# Editing an antibody Fv against a family I36 peptidase inhibitor

An arginine, flanked by a lysine and several tyrosines, stood out on the strands forming the binding site of this target, a family I36 peptidase inhibitor from Streptosporangiaceae. Every structure and binding outcome described here was computed, not measured.

Target sequence: MTSIKRMLQLAAMGGALAAGVTVLPATAAHAANNCDGTYTTYTYEVFCYTSDWDEFRAKVRCYKIGSSSYTTRYGAWTRVGTARSVAKCTTSEEPASGSWLFRNV

Starting Fv: VH: EVQLVQSGAEVKKPGESLKISCKGSGYTFTNNEIGWVRQMPGKGLEWMGYIFAGRSLTRYSEKFKVQVTISADKSISTAYLQWSSLKASDTAMYYCARDGGGTGFSNALAVWGQGTLVTVSS VL: DIVMTQTPLSLSVTPGQPASISCRSSQSLEDDEGISELHWYLQKPGQSPQLLIYEVSNRASGVPDRFSGSGSGTDFTLKISRVEAEDVGVYYCMQDSKNPYTFGQGTKVEIK

Numbering runs sequentially along each chain. In the starting model, that arginine, target Arg61, formed salt bridges with light-chain Glu37 and Asp96. Light-chain acids also paired with target Arg57 and Lys59, while CDR-H2 lay against target Tyr39 and Tyr63.

## Candidate 1

Heavy-chain R55V with light-chain R59K and K98I decreased predicted affinity, so the starting design remained the current lead. Heavy-chain Arg55 had hydrogen-bonded to the backbone of target Thr40 and Pro95, which valine's side chain cannot do. That loss may have mattered, but the candidate could not be placed reliably.

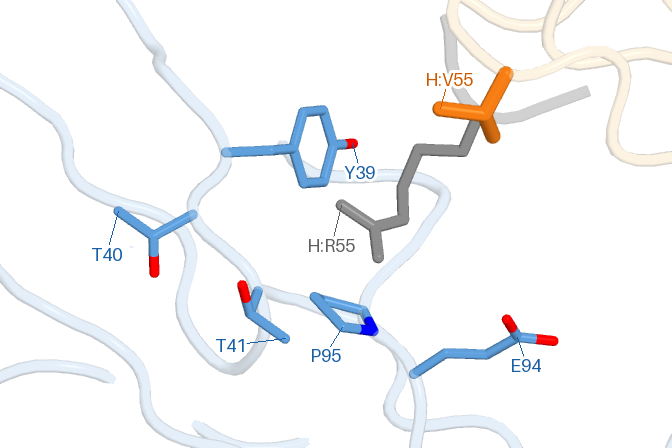
Heavy-chain R55V laid onto the earlier pose near target Thr40 and Pro95, with the old side chain gray, the new one orange and target residues blue. These views use one predicted model apiece and draw its polar contacts as dashes; the discussion ignores those that don't recur across predictions.

## Candidate 2

Heavy-chain G102W and light-chain D31K were predicted to be severely damaging. Gly102 in CDR-H3 had only grazed target Trp100, while Asp31 in CDR-L1 had hydrogen-bonded to target Tyr74. No trustworthy pose emerged; added bulk, or a positive charge near the target's basic patch, could have been responsible.

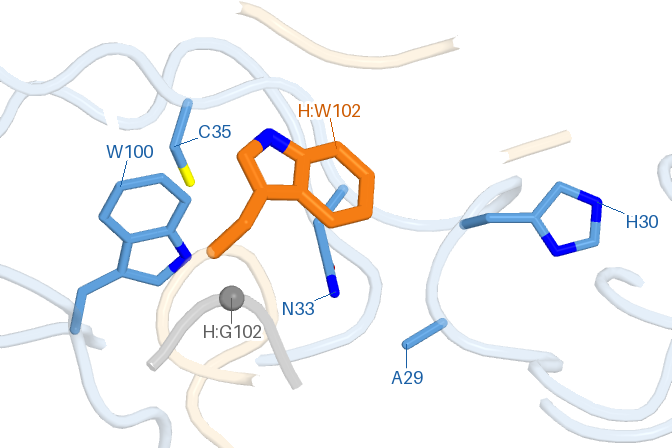
Heavy-chain G102W near target His30, Asn33 and Trp100.

## Candidate 3

With heavy-chain G102D and F105I plus light-chain E55D, predicted affinity increased greatly, and this became the current lead. The edited residues' contacts explained little: both heavy-chain side chains merely brushed target Trp100, and the shorter light-chain acid lost its salt bridge to target Lys59.

The benefit may have come from a shift in pose. Heavy-chain Glu33 gained a salt bridge to target Arg61, Phe52 packed against target Ser97, and the Gly101 backbone bonded to target Ser99.

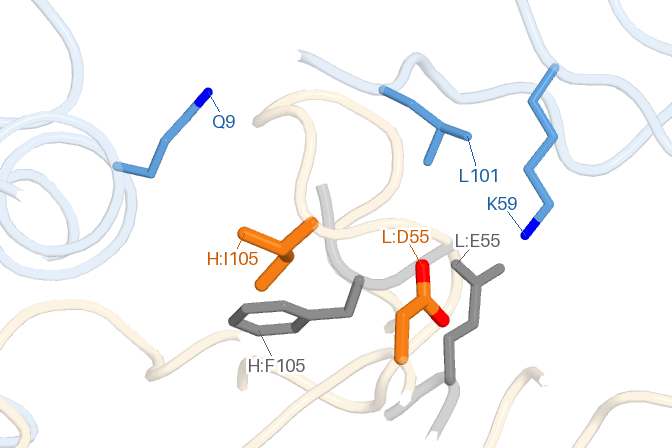
Light-chain E55D and heavy-chain F105I with target Lys59 and Leu101.

## Candidate 4

Heavy-chain F52Y and R59L with light-chain Y54L were expected to hurt badly. In CDR-H2, Phe52 had rested on target Tyr39, Ala96 and Ser97, and Arg59 had bonded to the target Ser67 backbone. Light-chain Tyr54, in the framework, had made no lasting contact. An extra hydroxyl might have crowded the phenylalanine's site, but without a dependable pose the cause stayed open.

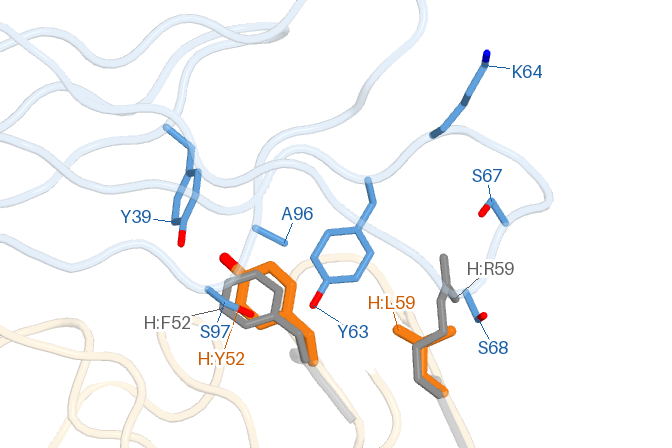
Heavy-chain F52Y and R59L laid onto the earlier pose near target Tyr39, Tyr63 and Ser67.

## Candidate 5

Heavy-chain R59G, T103S and S106G were predicted to be advantageous and were carried forward. Gly59 gave up arginine's contacts with target Tyr63 and Ser67, and position 103 stayed peripheral. Ser106 had bonded to target Lys59 and Ser99; in the shifted pose, heavy-chain Gly106 and Ile105 both formed backbone-to-backbone hydrogen bonds with target Trp100. Glycine's flexibility plausibly let CDR-H3 settle along that strand, though no edit was tested alone.

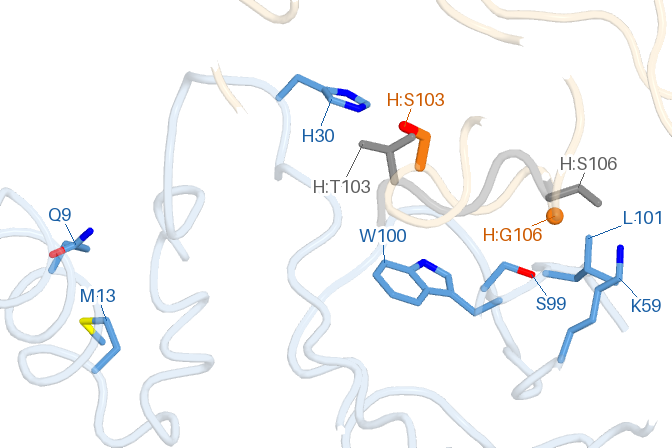
Heavy-chain S106G and T103S with target Lys59, Ser99 and Trp100.

## Candidate 6

Heavy-chain G106Y with light-chain E37W and N99S sharply decreased predicted affinity. The complex could not be modelled with confidence. Tryptophan removed the charge that had paired with target Lys59 and Arg61, and tyrosine may have obstructed the backbone pairing at target Trp100. Asn99's hydrogen bond to the target Ser68 backbone was also at risk.

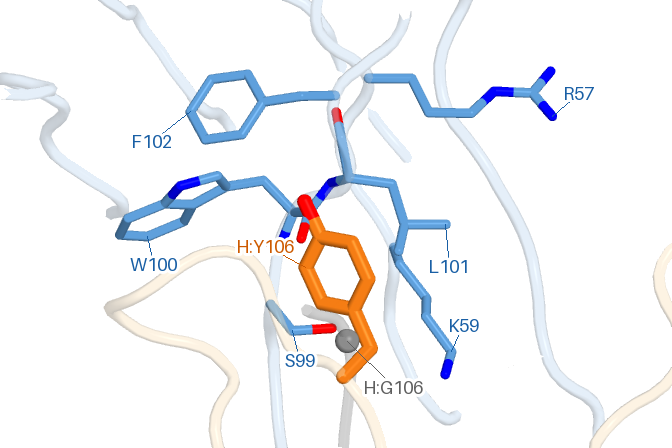
Heavy-chain G106Y laid onto the earlier pose near target Lys59, Trp100 and Leu101.

## Candidate 7

Light-chain D32S and D55E were expected to hurt, and neither was kept. Ser32 only skimmed target Thr72, where aspartate had made no steady contact. Restoring Glu55 recovered the salt bridge to target Lys59, but light-chain Glu37 lost its bridge to target Arg61. The exchange suggested that pairing with Arg61 was worth more than another acid on Lys59.

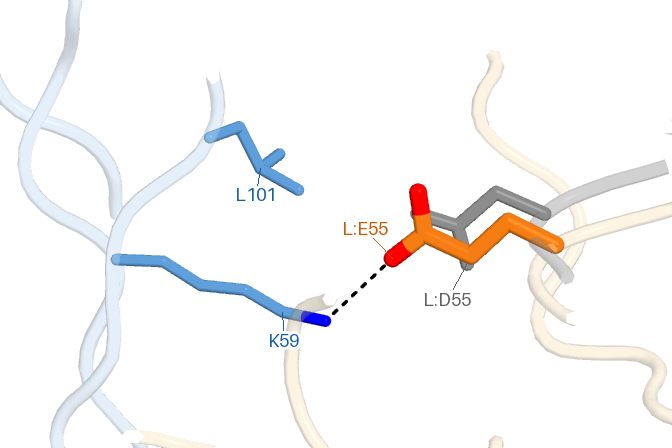
Light-chain D55E with target Lys59 and Leu101.

## Candidate 8

Heavy-chain G59E and light-chain Y101I were predicted to be highly damaging. Glu59 packed against target Ser68, which glycine had hardly reached. In CDR-L3, however, isoleucine lost both tyrosine's hydrogen bond to target Arg61 and its packing against target Tyr70, and light-chain Ser97 also released Tyr70. The missing ring seemed the likelier cause.

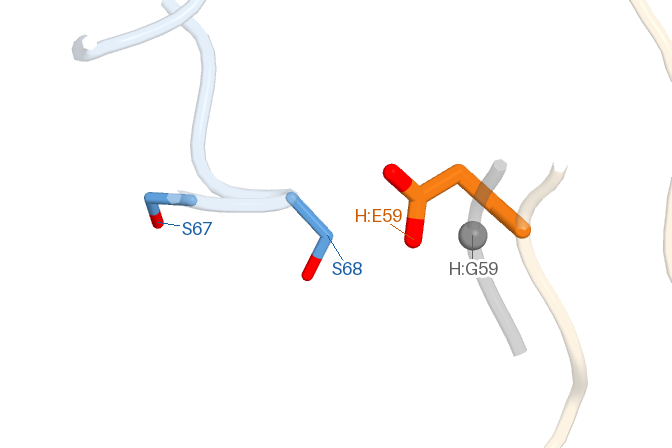
Heavy-chain G59E with target Ser67 and Ser68.

## Candidate 9

After heavy-chain R55S and D102N with light-chain K98G, predicted affinity decreased steeply. Ser55 lost arginine's hold on target Glu94 and Pro95, while light-chain position 98 remained marginal. Asn102 traded packing against target Trp100 for hydrogen bonds to target Tyr44 and Gly98, and both CDR-H3 backbone bonds to Trp100 disappeared. The new bonds apparently did not repay these losses.

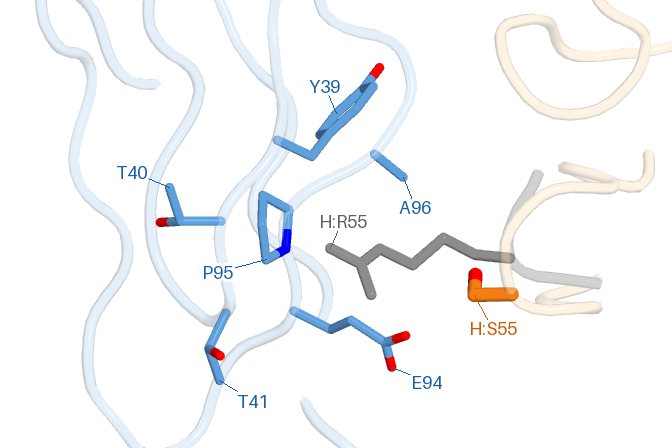
Heavy-chain R55S with target Tyr39, Glu94 and Pro95.

## Candidate 10

Heavy-chain S103Y and G104M plus light-chain Y101Q were expected to hurt greatly. Met104 added packing against target Trp53 and Phe102, but Tyr103 found no stable partner. Gln101 bonded to target Tyr70 instead of Arg61. The pose moved, breaking the bonds from heavy-chain Tyr50 to target Tyr63 and from heavy-chain Ile105 to target Trp100, perhaps because the bulkier loop displaced the Fv.

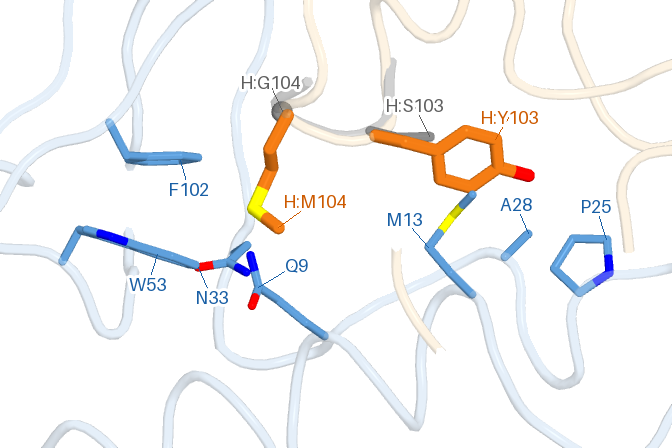
Heavy-chain S103Y and G104M near target Trp53 and Phe102, with the old binder laid onto the new pose.

## Candidate 11

Heavy-chain S103T and light-chain Y101F were predicted to be tolerated, with essentially no change, and the current lead stayed. Thr103 remained at the fringe. Phe101 lost the hydrogen bond to target Arg61 but still packed against target Tyr70, suggesting that the ring mattered more than its hydroxyl. A new backbone bond between heavy-chain Gly101 and target Trp100 may also have compensated.

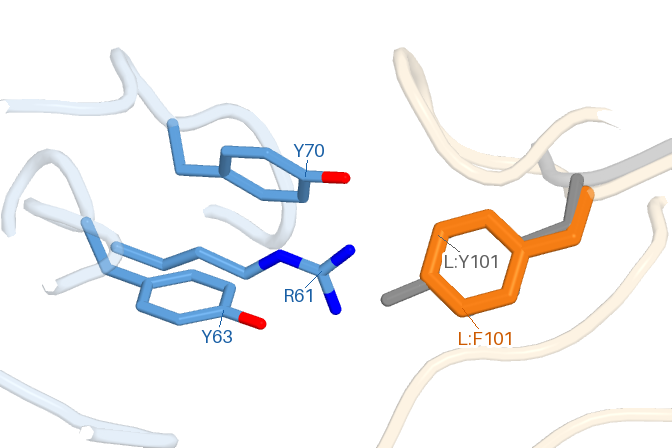
Light-chain Y101F with target Arg61, Tyr63 and Tyr70.

## Candidate 12

Heavy-chain R55K and L57R increased predicted affinity, and both entered the current lead. Leu57 had simply packed against target Tyr63. Arginine kept that contact and added a hydrogen bond to the target Ser67 backbone and a salt bridge to target Glu94. Lys55 retained the bond to the target Pro95 backbone while its packing moved to target Tyr39 and Ala96. Long, positive side chains appeared to suit this patch of carbonyls beside an acid.

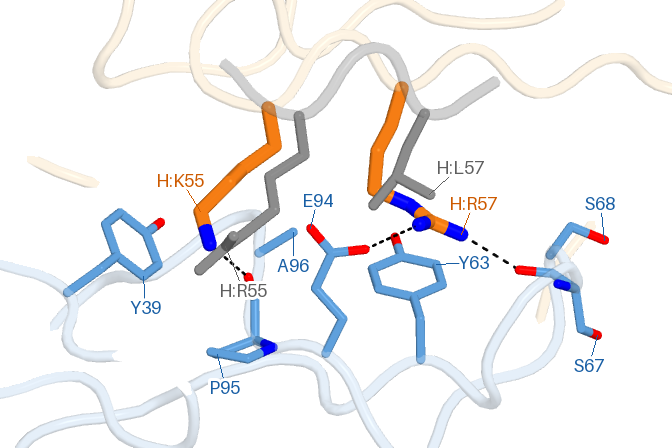
Heavy-chain R55K and L57R with target Tyr63, Ser67, Glu94 and Pro95.

## Candidate 13

Heavy-chain R57G with light-chain Y101L brought a large decrease in predicted affinity. Glycine surrendered the contacts with target Tyr63, Ser67 and Glu94. Leucine, like isoleucine earlier, failed to engage target Arg61, and light-chain Ser97 again lost its bond to target Tyr70. Either edit could have accounted for the drop.

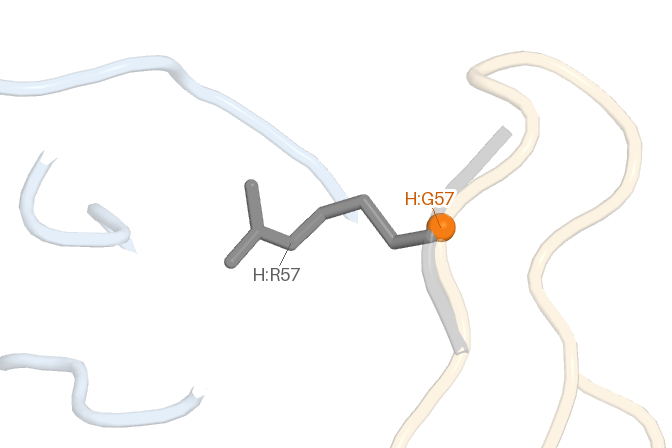
Heavy-chain R57G, with the old binder laid onto the new pose and no target residue near enough to draw.

## Candidate 14

Heavy-chain G106L and light-chain N99D were predicted to be very damaging, and no reliable pose was found. Leucine may have crowded the close backbone approach to target Trp100. Aspartate also lacks the amide donor with which Asn99 probably bonded to the target Ser68 backbone.

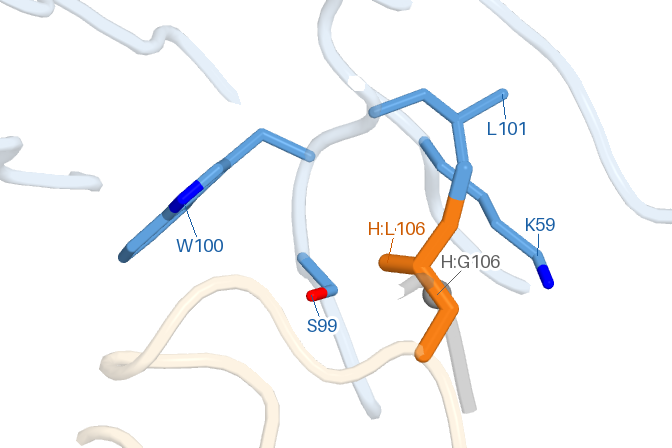
Heavy-chain G106L with target Lys59, Ser99 and Trp100.

## Candidate 15

Heavy-chain E33H, Y50W and K55I were expected to hurt substantially. His33 kept a hydrogen bond to target Ser97 but lost the salt bridge to target Arg61. Trp50 replaced a hydrogen bond to target Tyr63 with packing, and Ile55 lay against target Glu94 without bonding to Pro95. As the pose shifted, heavy-chain Phe52 left target Tyr39 and Ser97. New packing seemed a poor substitute for specific polar pairs.

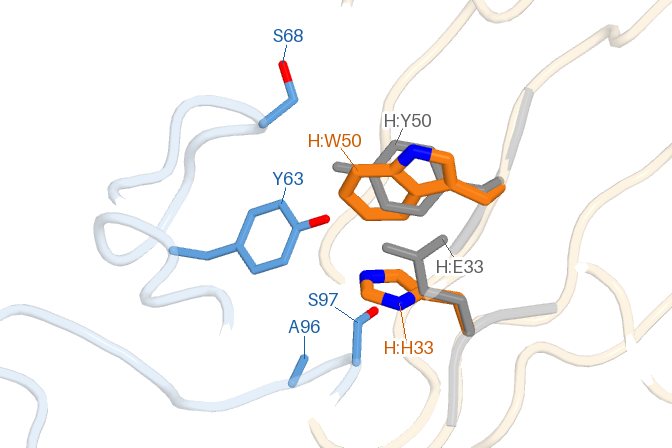
Heavy-chain E33H and Y50W near target Tyr63, Ser68 and Ser97, with the old binder laid onto the new pose.

## The resulting design and the target's preferences

Candidate 12 was the best overall, with a confidently modelled interface and predicted affinity far above the start. It carried heavy-chain R55K, L57R, R59G, G102D, T103S, F105I and S106G, plus light-chain E55D.

Final Fv: VH: EVQLVQSGAEVKKPGESLKISCKGSGYTFTNNEIGWVRQMPGKGLEWMGYIFAGKSRTGYSEKFKVQVTISADKSISTAYLQWSSLKASDTAMYYCARDGGDSGIGNALAVWGQGTLVTVSS VL: DIVMTQTPLSLSVTPGQPASISCRSSQSLEDDEGISELHWYLQKPGQSPQLLIYDVSNRASGVPDRFSGSGSGTDFTLKISRVEAEDVGVYYCMQDSKNPYTFGQGTKVEIK

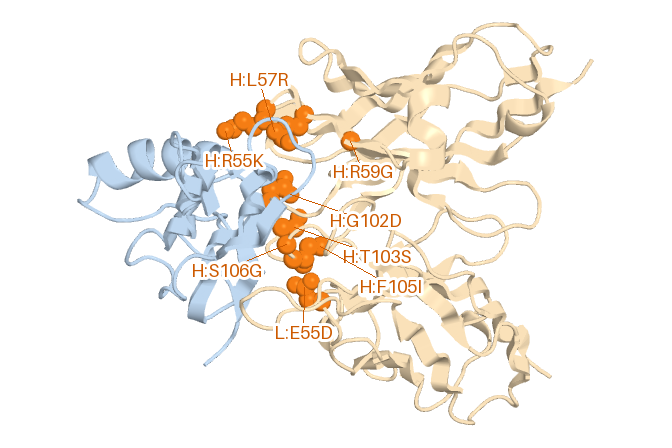
The whole final complex, with the target pale blue, the binder pale orange and side chains that differ from the start as orange spheres.

Because edits came in groups, preferences at single positions remained inferences. The predictions favored acids around target Arg61, supplied by heavy-chain Glu33 and light-chain Glu37 and Asp96, with tyrosine or phenylalanine at light-chain position 101. The best models also kept light-chain Asp31 on target Tyr74 and light-chain Asn99 on target Ser68 and Tyr70.

On the heavy-chain side, they favored Tyr50 bonding to target Tyr63, Phe52 against target Tyr39, and long basic residues at 55 and 57 near target Glu94 and Pro95. Glycine at heavy-chain 106 suited backbone pairing with target Trp100.

The predictions disfavored combinations that put bulky residues at heavy-chain 102 to 104 or 106, stripped the charge from heavy-chain 55 or 57, removed the ring at light-chain 101, or replaced the acids facing target Arg61.